User: A tyrosine on a strand lines a hydrophobic patch on my target, a response regulator from Bacteroidota. How does this 63-residue minibinder meet it?

Target: MNIYLVEDDSIYAEFIKKSLAQNQAYKISHFLSAEDALKSIKTGFPDAIIIDYKLPGMSGIELYESIKDKINDAHKVIMLSAIDDGNMVLSFIQKGVRDYVIKDENVIESLVAVLEGKDDDYLFN

Starting binder: MEDMTFEEYAEKLVELLEELRKKASGAIYNEMLRKLFRVSRIKDEEKYKKAARKLIKEIEKLL

The two are predicted to dock like this:
Amino acid sequence: MNIYLVEDDSIYAEFIKKSLAQNQAYKISHFLSAEDALKSIKTGFPDAIIIDYKLPGMSGIELYESIKDKINDAHKVIMLSAIDDGNMVLSFIQKGVRDYVIKDENVIESLVAVLEGKDDDYLFN
Amino acid sequence: MEDMTFEEYAEKLVELLEELRKKASGAIYNEMLRKLFRVSRIKDEEKYKKAARKLIKEIEKLL
């Protein structure tokens, strides 16, 4: 699984990258900016993209808006944020954001759950 | 209540999640949040409403 991580905090990004890389199937490419990630997306779309909501320059939501028409059901697109405010959650639902993961002490568990599709068939059985 | 719109279901679910955040572990809250985003991807109206009602009940059991 090819995973893009778009995160401007190099220390936090290294933590995420190392934690996820314990799964040998995960191939993680880290981008410090949305602009750099977008350049790479133009030459090949990843299986999953993890986008920090708060980025300098092009924001995480702007990156999402730039790619959302190219996303299909095989892709995992995760908005990563420290914000758990209900109004923000509702706003992301209205924008069509696929998955939202909070930067808390359980962030790795939450990311893995989305990447492995643990809840994808929750209500279709 | 039984004929709630998509927006009314989403608002109800978000309200329940905010209450859950006050009472449950972060892991439980995050699990329900992921399920909310799964339900929100359902495009078929009847399937959406069925899934939304199921999730409402699941969260209410945790409150």

Expert: That tyrosine, target Y100, touches L33 and F37 on the binder's second helix, and F37 also reaches target V89, F92 and I93. Around them, binder arginines pair with target D84, D99, D119 and D120. The first helix covers target G86 and L90, while the third meets target Y122 and L123. All structures and outcomes here are a model's predictions, plausible but not experimentally verified. Each candidate is compared with the template, the best design so far.

User: What does L36→Y + K54→Q do?

Expert: It ranks far lower than the start. Binder L36 rests against target I93, and binder K54 against target L123. The candidate has no reliable placement, so crowding by the tyrosine is only a guess, and either mutation could be responsible.

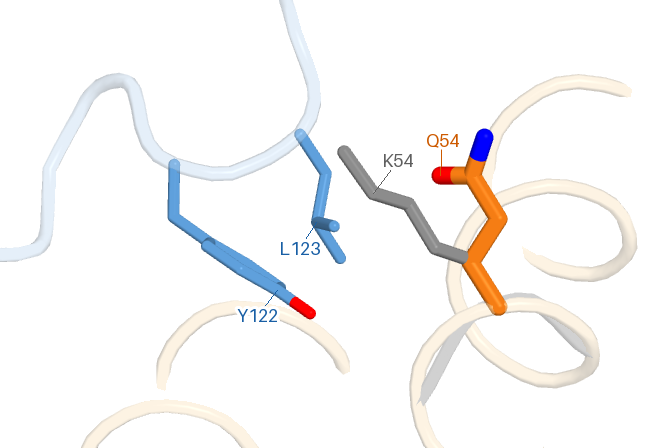
K54→Q is overlaid on the template's pose near target Y122 and L123, with the old side chain gray, the new one orange and target residues blue. Here and below, any dashes link polar atoms that lie close in one sampled model; the text goes by what most predictions agree on, which may be fewer bonds.

User: And S40→R?

Expert: This is predicted to bind worse. The small serine on the second helix lies against target I93. Arginine's position is uncertain, but a long, charged side chain may suit that hydrophobic neighbor poorly.

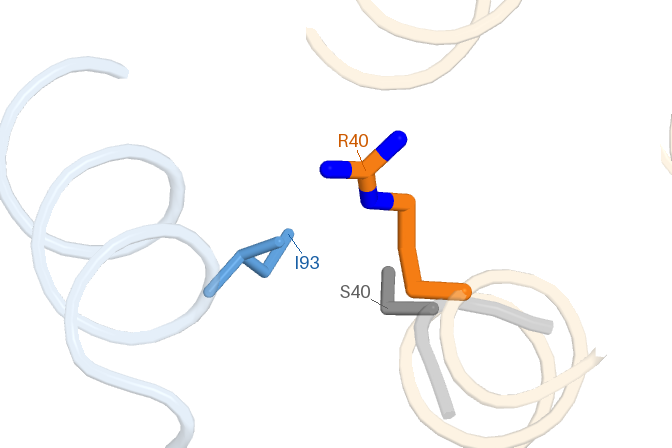
S40→R is shown beside target I93.

User: What about R21→K?

Expert: It ranks higher and becomes the template. On the first helix, lysine retains arginine's packing and salt bridge with target D84 and adds a hydrogen bond to its backbone, suggesting that the compact amine fits better. Binder R41 also gains a salt bridge with target D99.

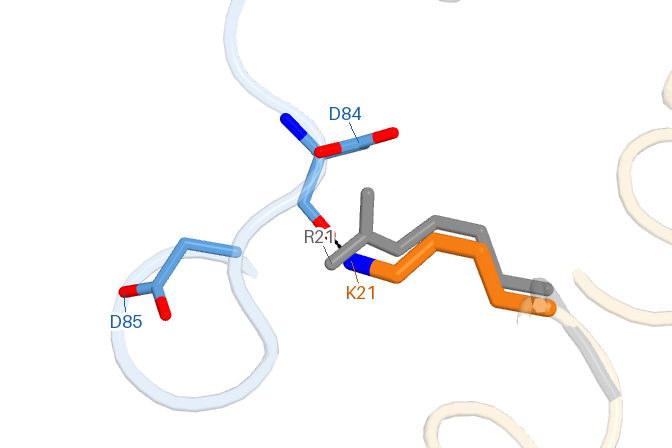
R21→K is shown with target D84 and D85.

User: How does G26→R fare?

Expert: By the model, it is far less likely to bind. This second-helix glycine only grazes target N106. Although acidic target residues lie nearby, the arginine candidate has no dependable pose, so contacts cannot explain the drop.

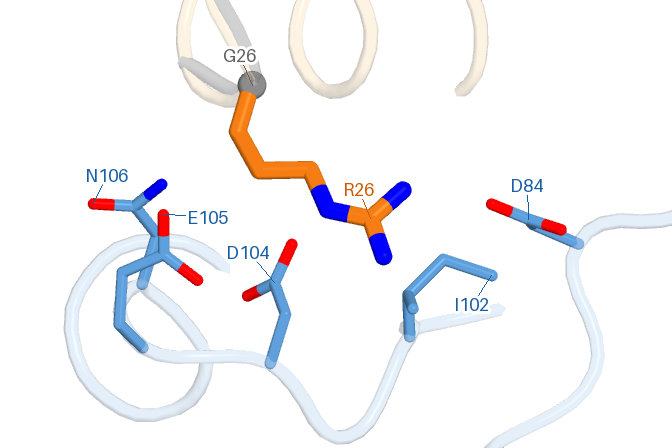
G26→R is overlaid on the template's pose near target D84, D104 and N106.

User: What happens with L36→D + F37→Y + R38→K?

Expert: It ranks far lower, with no trustworthy arrangement. In the template, L36 touches target I93, F37 occupies the hydrophobic patch, and R38 bridges target D99 and D120. Burying a charge and a hydroxyl could be costly, as could shortening the arginine, but the effects cannot be separated.

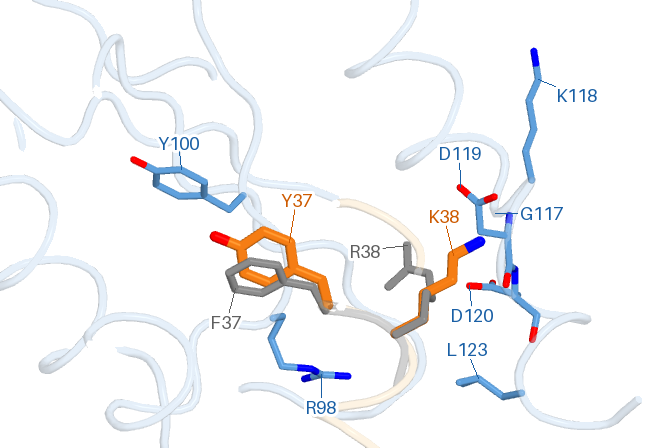
F37→Y and R38→K are overlaid on the template's pose near target Y100, D119 and D120.

User: And E11→R + S40→N?

Expert: Predicted binding is much worse. Binder E11, on the first helix, brushes target L90, and binder S40 meets target I93. The new contacts are unresolved, leaving both the charge reversal and the larger polar side chain as possible causes.

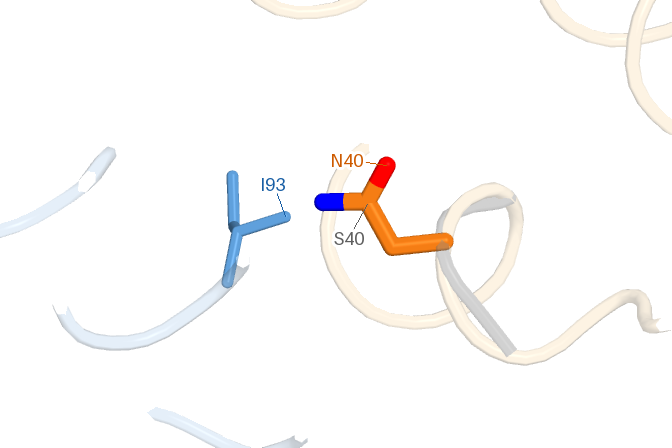
S40→N is overlaid on the template's pose beside target I93.

User: What does V14→H do?

Expert: The candidate ranks far lower. The first-helix valine sits against target G86 and L90, where glycine allows a close approach. Histidine may be too bulky and polar for that space, though the model cannot place this binder reliably.

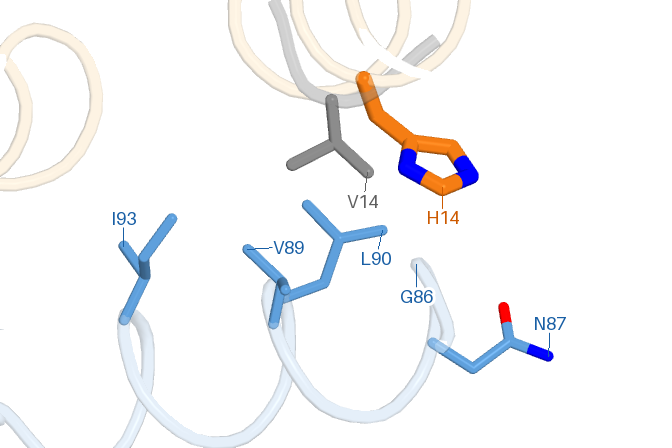
V14→H is shown with target G86, V89 and L90.

User: How about G26→R + I42→E + Y48→K?

Expert: This ranks far higher, and all three mutations enter the template. Where glycine grazed target N106, R26 forms salt bridges with target D84 and D104 and touches E105. Binder loop position 42 shifts from target L123 to F124, while position 48 on the third helix has no steady contact before or after. The new bridges look favorable, but G26→R alone ranks far lower, so the benefit seems to depend on one or both accompanying mutations.

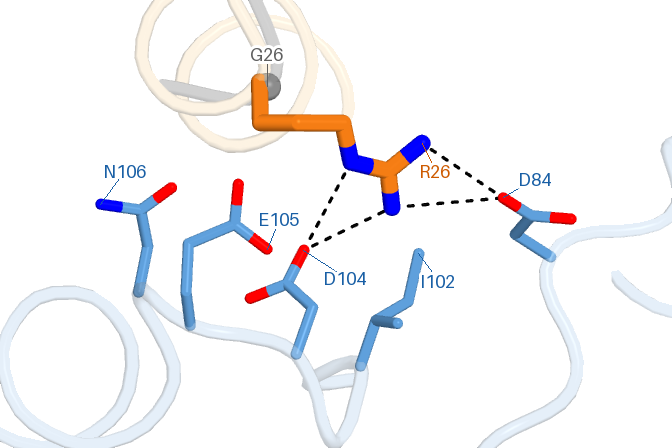
G26→R is shown with target D84, D104 and E105.

User: What about K21→Y?

Expert: It is predicted to bind far worse. Lysine's salt bridge and backbone hydrogen bond with target D84 give way to a glancing touch. A neutral ring apparently cannot replace a positive charge beside this aspartate.

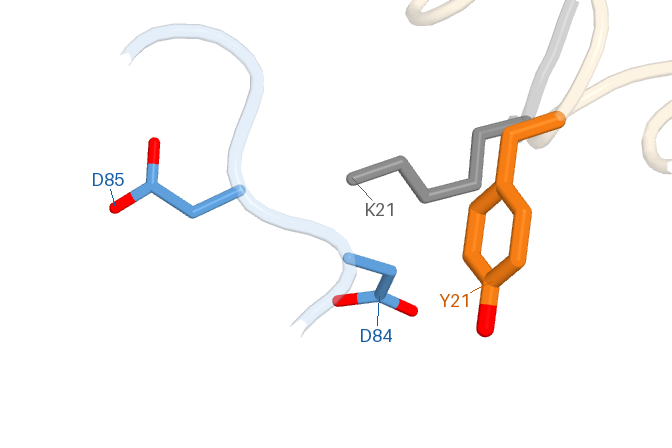
K21→Y is shown near target D84 and D85.

User: And K21→R?

Expert: The reversal ranks lower, so lysine stays. Arginine preserves the salt bridge with target D84 but loses the backbone hydrogen bond. This mirrors the earlier swap and suggests that geometry matters along with charge.

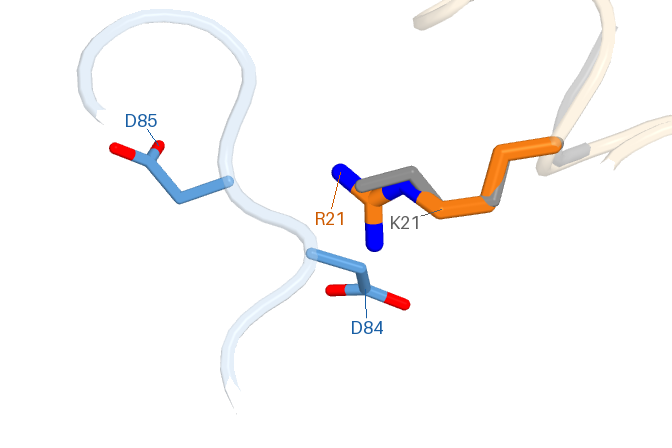
K21→R is shown beside target D84 and D85.

User: How does N30→V + R38→K + R41→K fare?

Expert: The model finds it much less likely to bind. Along the template's second helix, N30 hydrogen-bonds to target D104, R38 lies against target F124, and R41 pairs with target D99. Valine's side chain cannot hydrogen-bond and lysines have less reach, but without a credible pose the cause remains open.

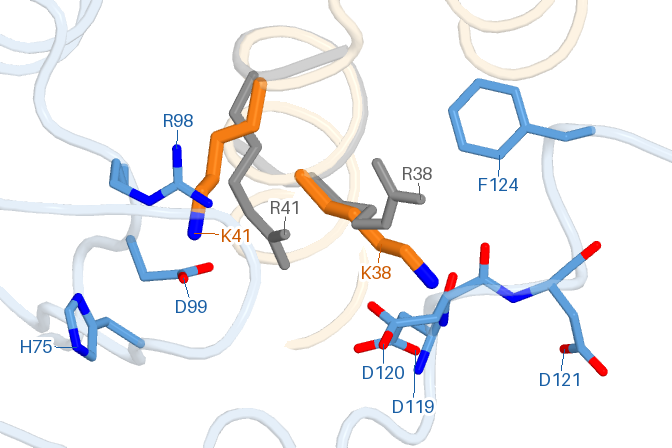
R38→K and R41→K are overlaid on the template's pose near target D99, D120 and F124.

User: What happens with N30→S + L36→V?

Expert: It is predicted to bind better and becomes the template. Serine keeps the hydrogen bond to target D104, while valine touches target I93 more lightly than leucine. Binder K35 gains a salt bridge with target D119. Smaller side chains may let the helix settle differently, though neither mutation can be credited alone.

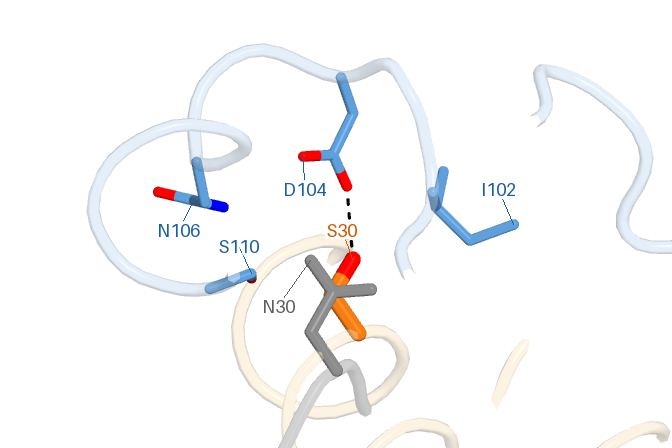
N30→S is shown with target I102 and D104.

User: And A10→T + M32→I + K54→L?

Expert: That candidate ranks far lower. Binder position 10 still brushes target L90 but no longer I93, and position 32 loses its faint contact with target Y122. Leucine also removes binder K54's hydrogen bond to the Y122 backbone. Loosening that edge may contribute, but no mutation is isolated.

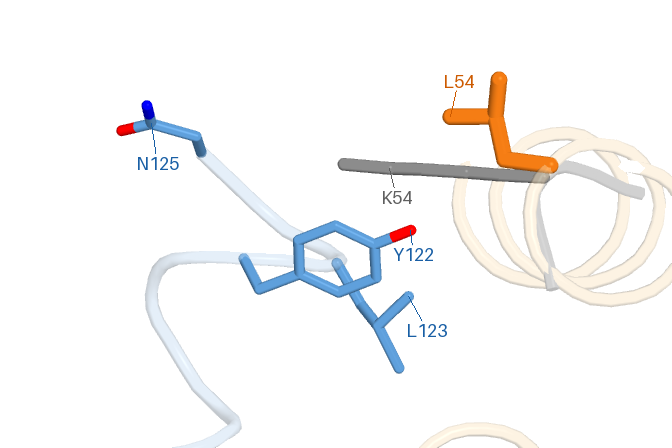
K54→L is shown near target Y122, L123 and N125.

User: What does L13→I do?

Expert: It ranks lower. Neither side chain at this first-helix position steadily touches the target. Binder K35 loses its bridge to target D119, so the branched isoleucine may act indirectly through the binder's own packing.

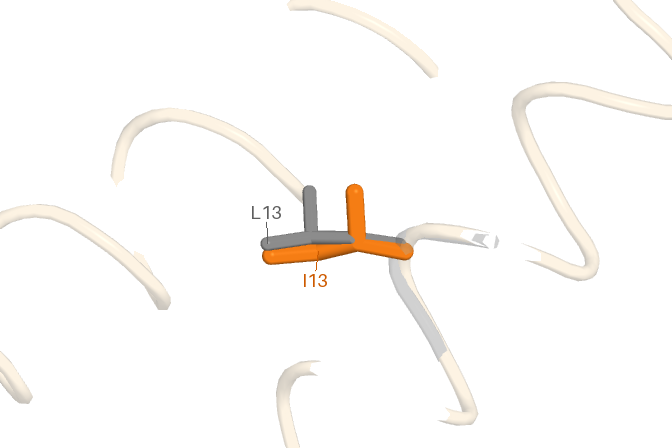
L13→I is shown with no target residue close enough to draw.

User: How about Y29→A + K35→L + K47→Q?

Expert: Binding is less likely, by the model. Alanine gives up binder Y29's packing and backbone hydrogen bond with target D84. Leucine preserves the packing at binder position 35 but lacks the salt bridge to target D119, and position 47 still meets target F124. Either lost polar contact could matter.

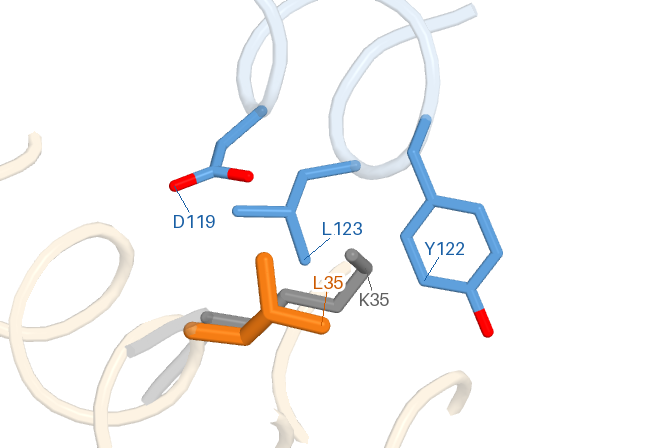
K35→L is shown with target D119, Y122 and L123.

User: And E18→N?

Expert: It is predicted to bind worse. Asparagine keeps this first-helix hydrogen bond to the backbone of target G86 but no longer packs there, perhaps because it is shorter. Target D84 also loses its backbone bond with binder K21 and its salt bridge with binder R26.

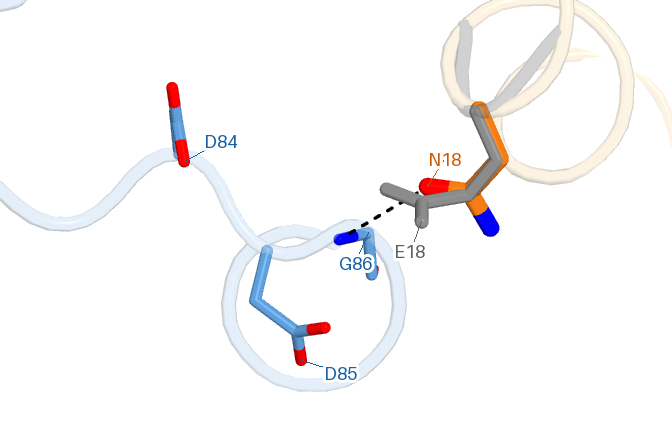
E18→N is shown near target D84, D85 and G86.

User: What about E18→W + K21→N?

Expert: The pair ranks far lower. Tryptophan merely skims target G86, without glutamate's hydrogen bond. Asparagine hydrogen-bonds to target D84 but cannot supply lysine's salt bridge. Together they probably loosen the first helix's hold on this stretch.

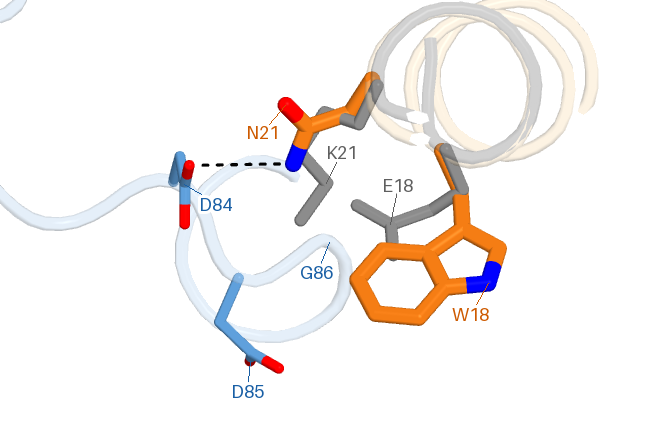
E18→W and K21→N are shown with target D84, D85 and G86.

User: How does E11→R + R34→S + E42→D fare?

Expert: By the model, it is far less likely to bind. Binder R34 runs along target S110, A113 and V114 and pairs with D119, while binder E11 and E42 touch target L90 and F124, respectively. Serine could hardly span arginine's contacts, but the pose is uncertain and the other mutations may contribute.

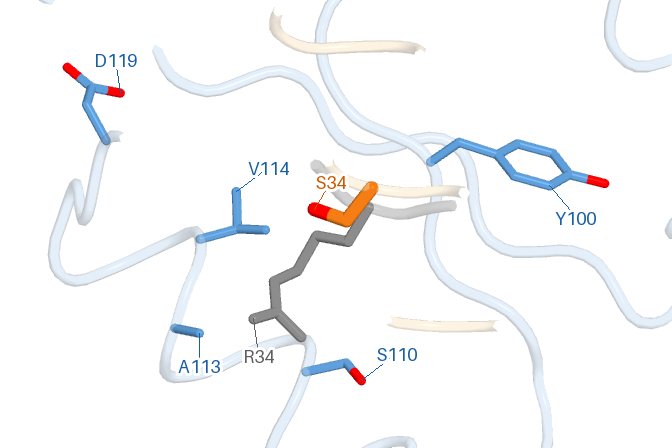
R34→S is overlaid on the template's pose near target S110, A113, V114 and D119.

User: What does L33→A do?

Expert: It ranks lower. Leucine nestles against target V89, Y100 and I102, whereas alanine scarcely reaches I102, probably leaving hydrophobic space unfilled.

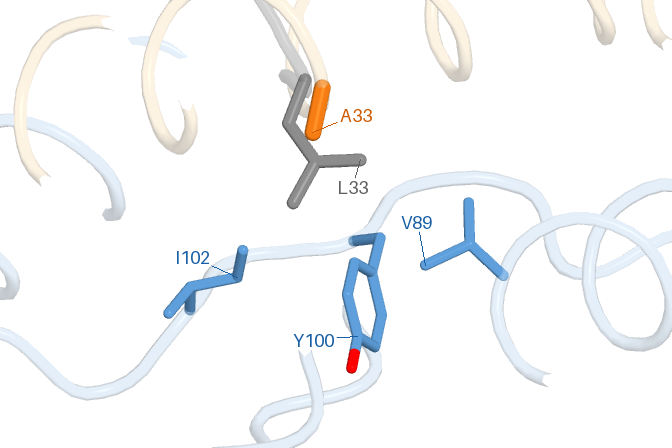
L33→A is shown with target V89, Y100 and I102.

User: Which design ranks highest overall?

Expert: The template carrying R21→K + G26→R + N30→S + L36→V + I42→E + Y48→K, which ranks far higher than the start and has a confidently predicted interface.

Its sequence: MEDMTFEEYAEKLVELLEELKKKASRAIYSEMLRKVFRVSREKDEEKKKKAARKLIKEIEKLL

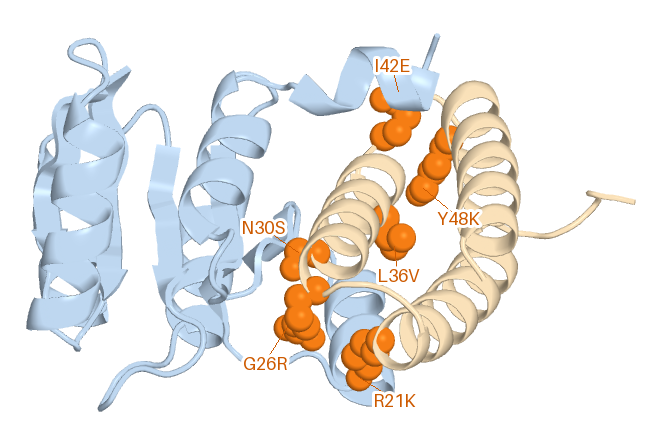
The whole complex shows the target in pale blue and the binder in pale orange, with side chains that differ from the start as orange spheres.

User: So what does this target want from a binder?

Expert: The predictions favor a hydrophobic center surrounded by partners for the target's aspartates. Binder L33 and F37 cover the patch around target V89 and Y100, although F37's role is inferred mainly from its contacts. On the first helix, compact V14 and hydrogen-bonding E18 fit against target G86, and lysine is the preferred residue tried at 21, engaging both the charge and backbone of target D84.

Support for the rest comes from contacts and combined mutations. Binder R26 and Y29 also meet target D84, small polar S30 bonds to target D104, and basic R34, K35, R38 and R41 pair with target D119, D120 and D99. Binder R26 is favored only in the combination with E42 and K48, and the third helix covers target Y122 to F124.

The predictions argue against large polar side chains at binder positions 14 and 40, removing the charge at 21, shortening 18 or 33, and assuming that an added arginine helps simply because acidic residues are nearby.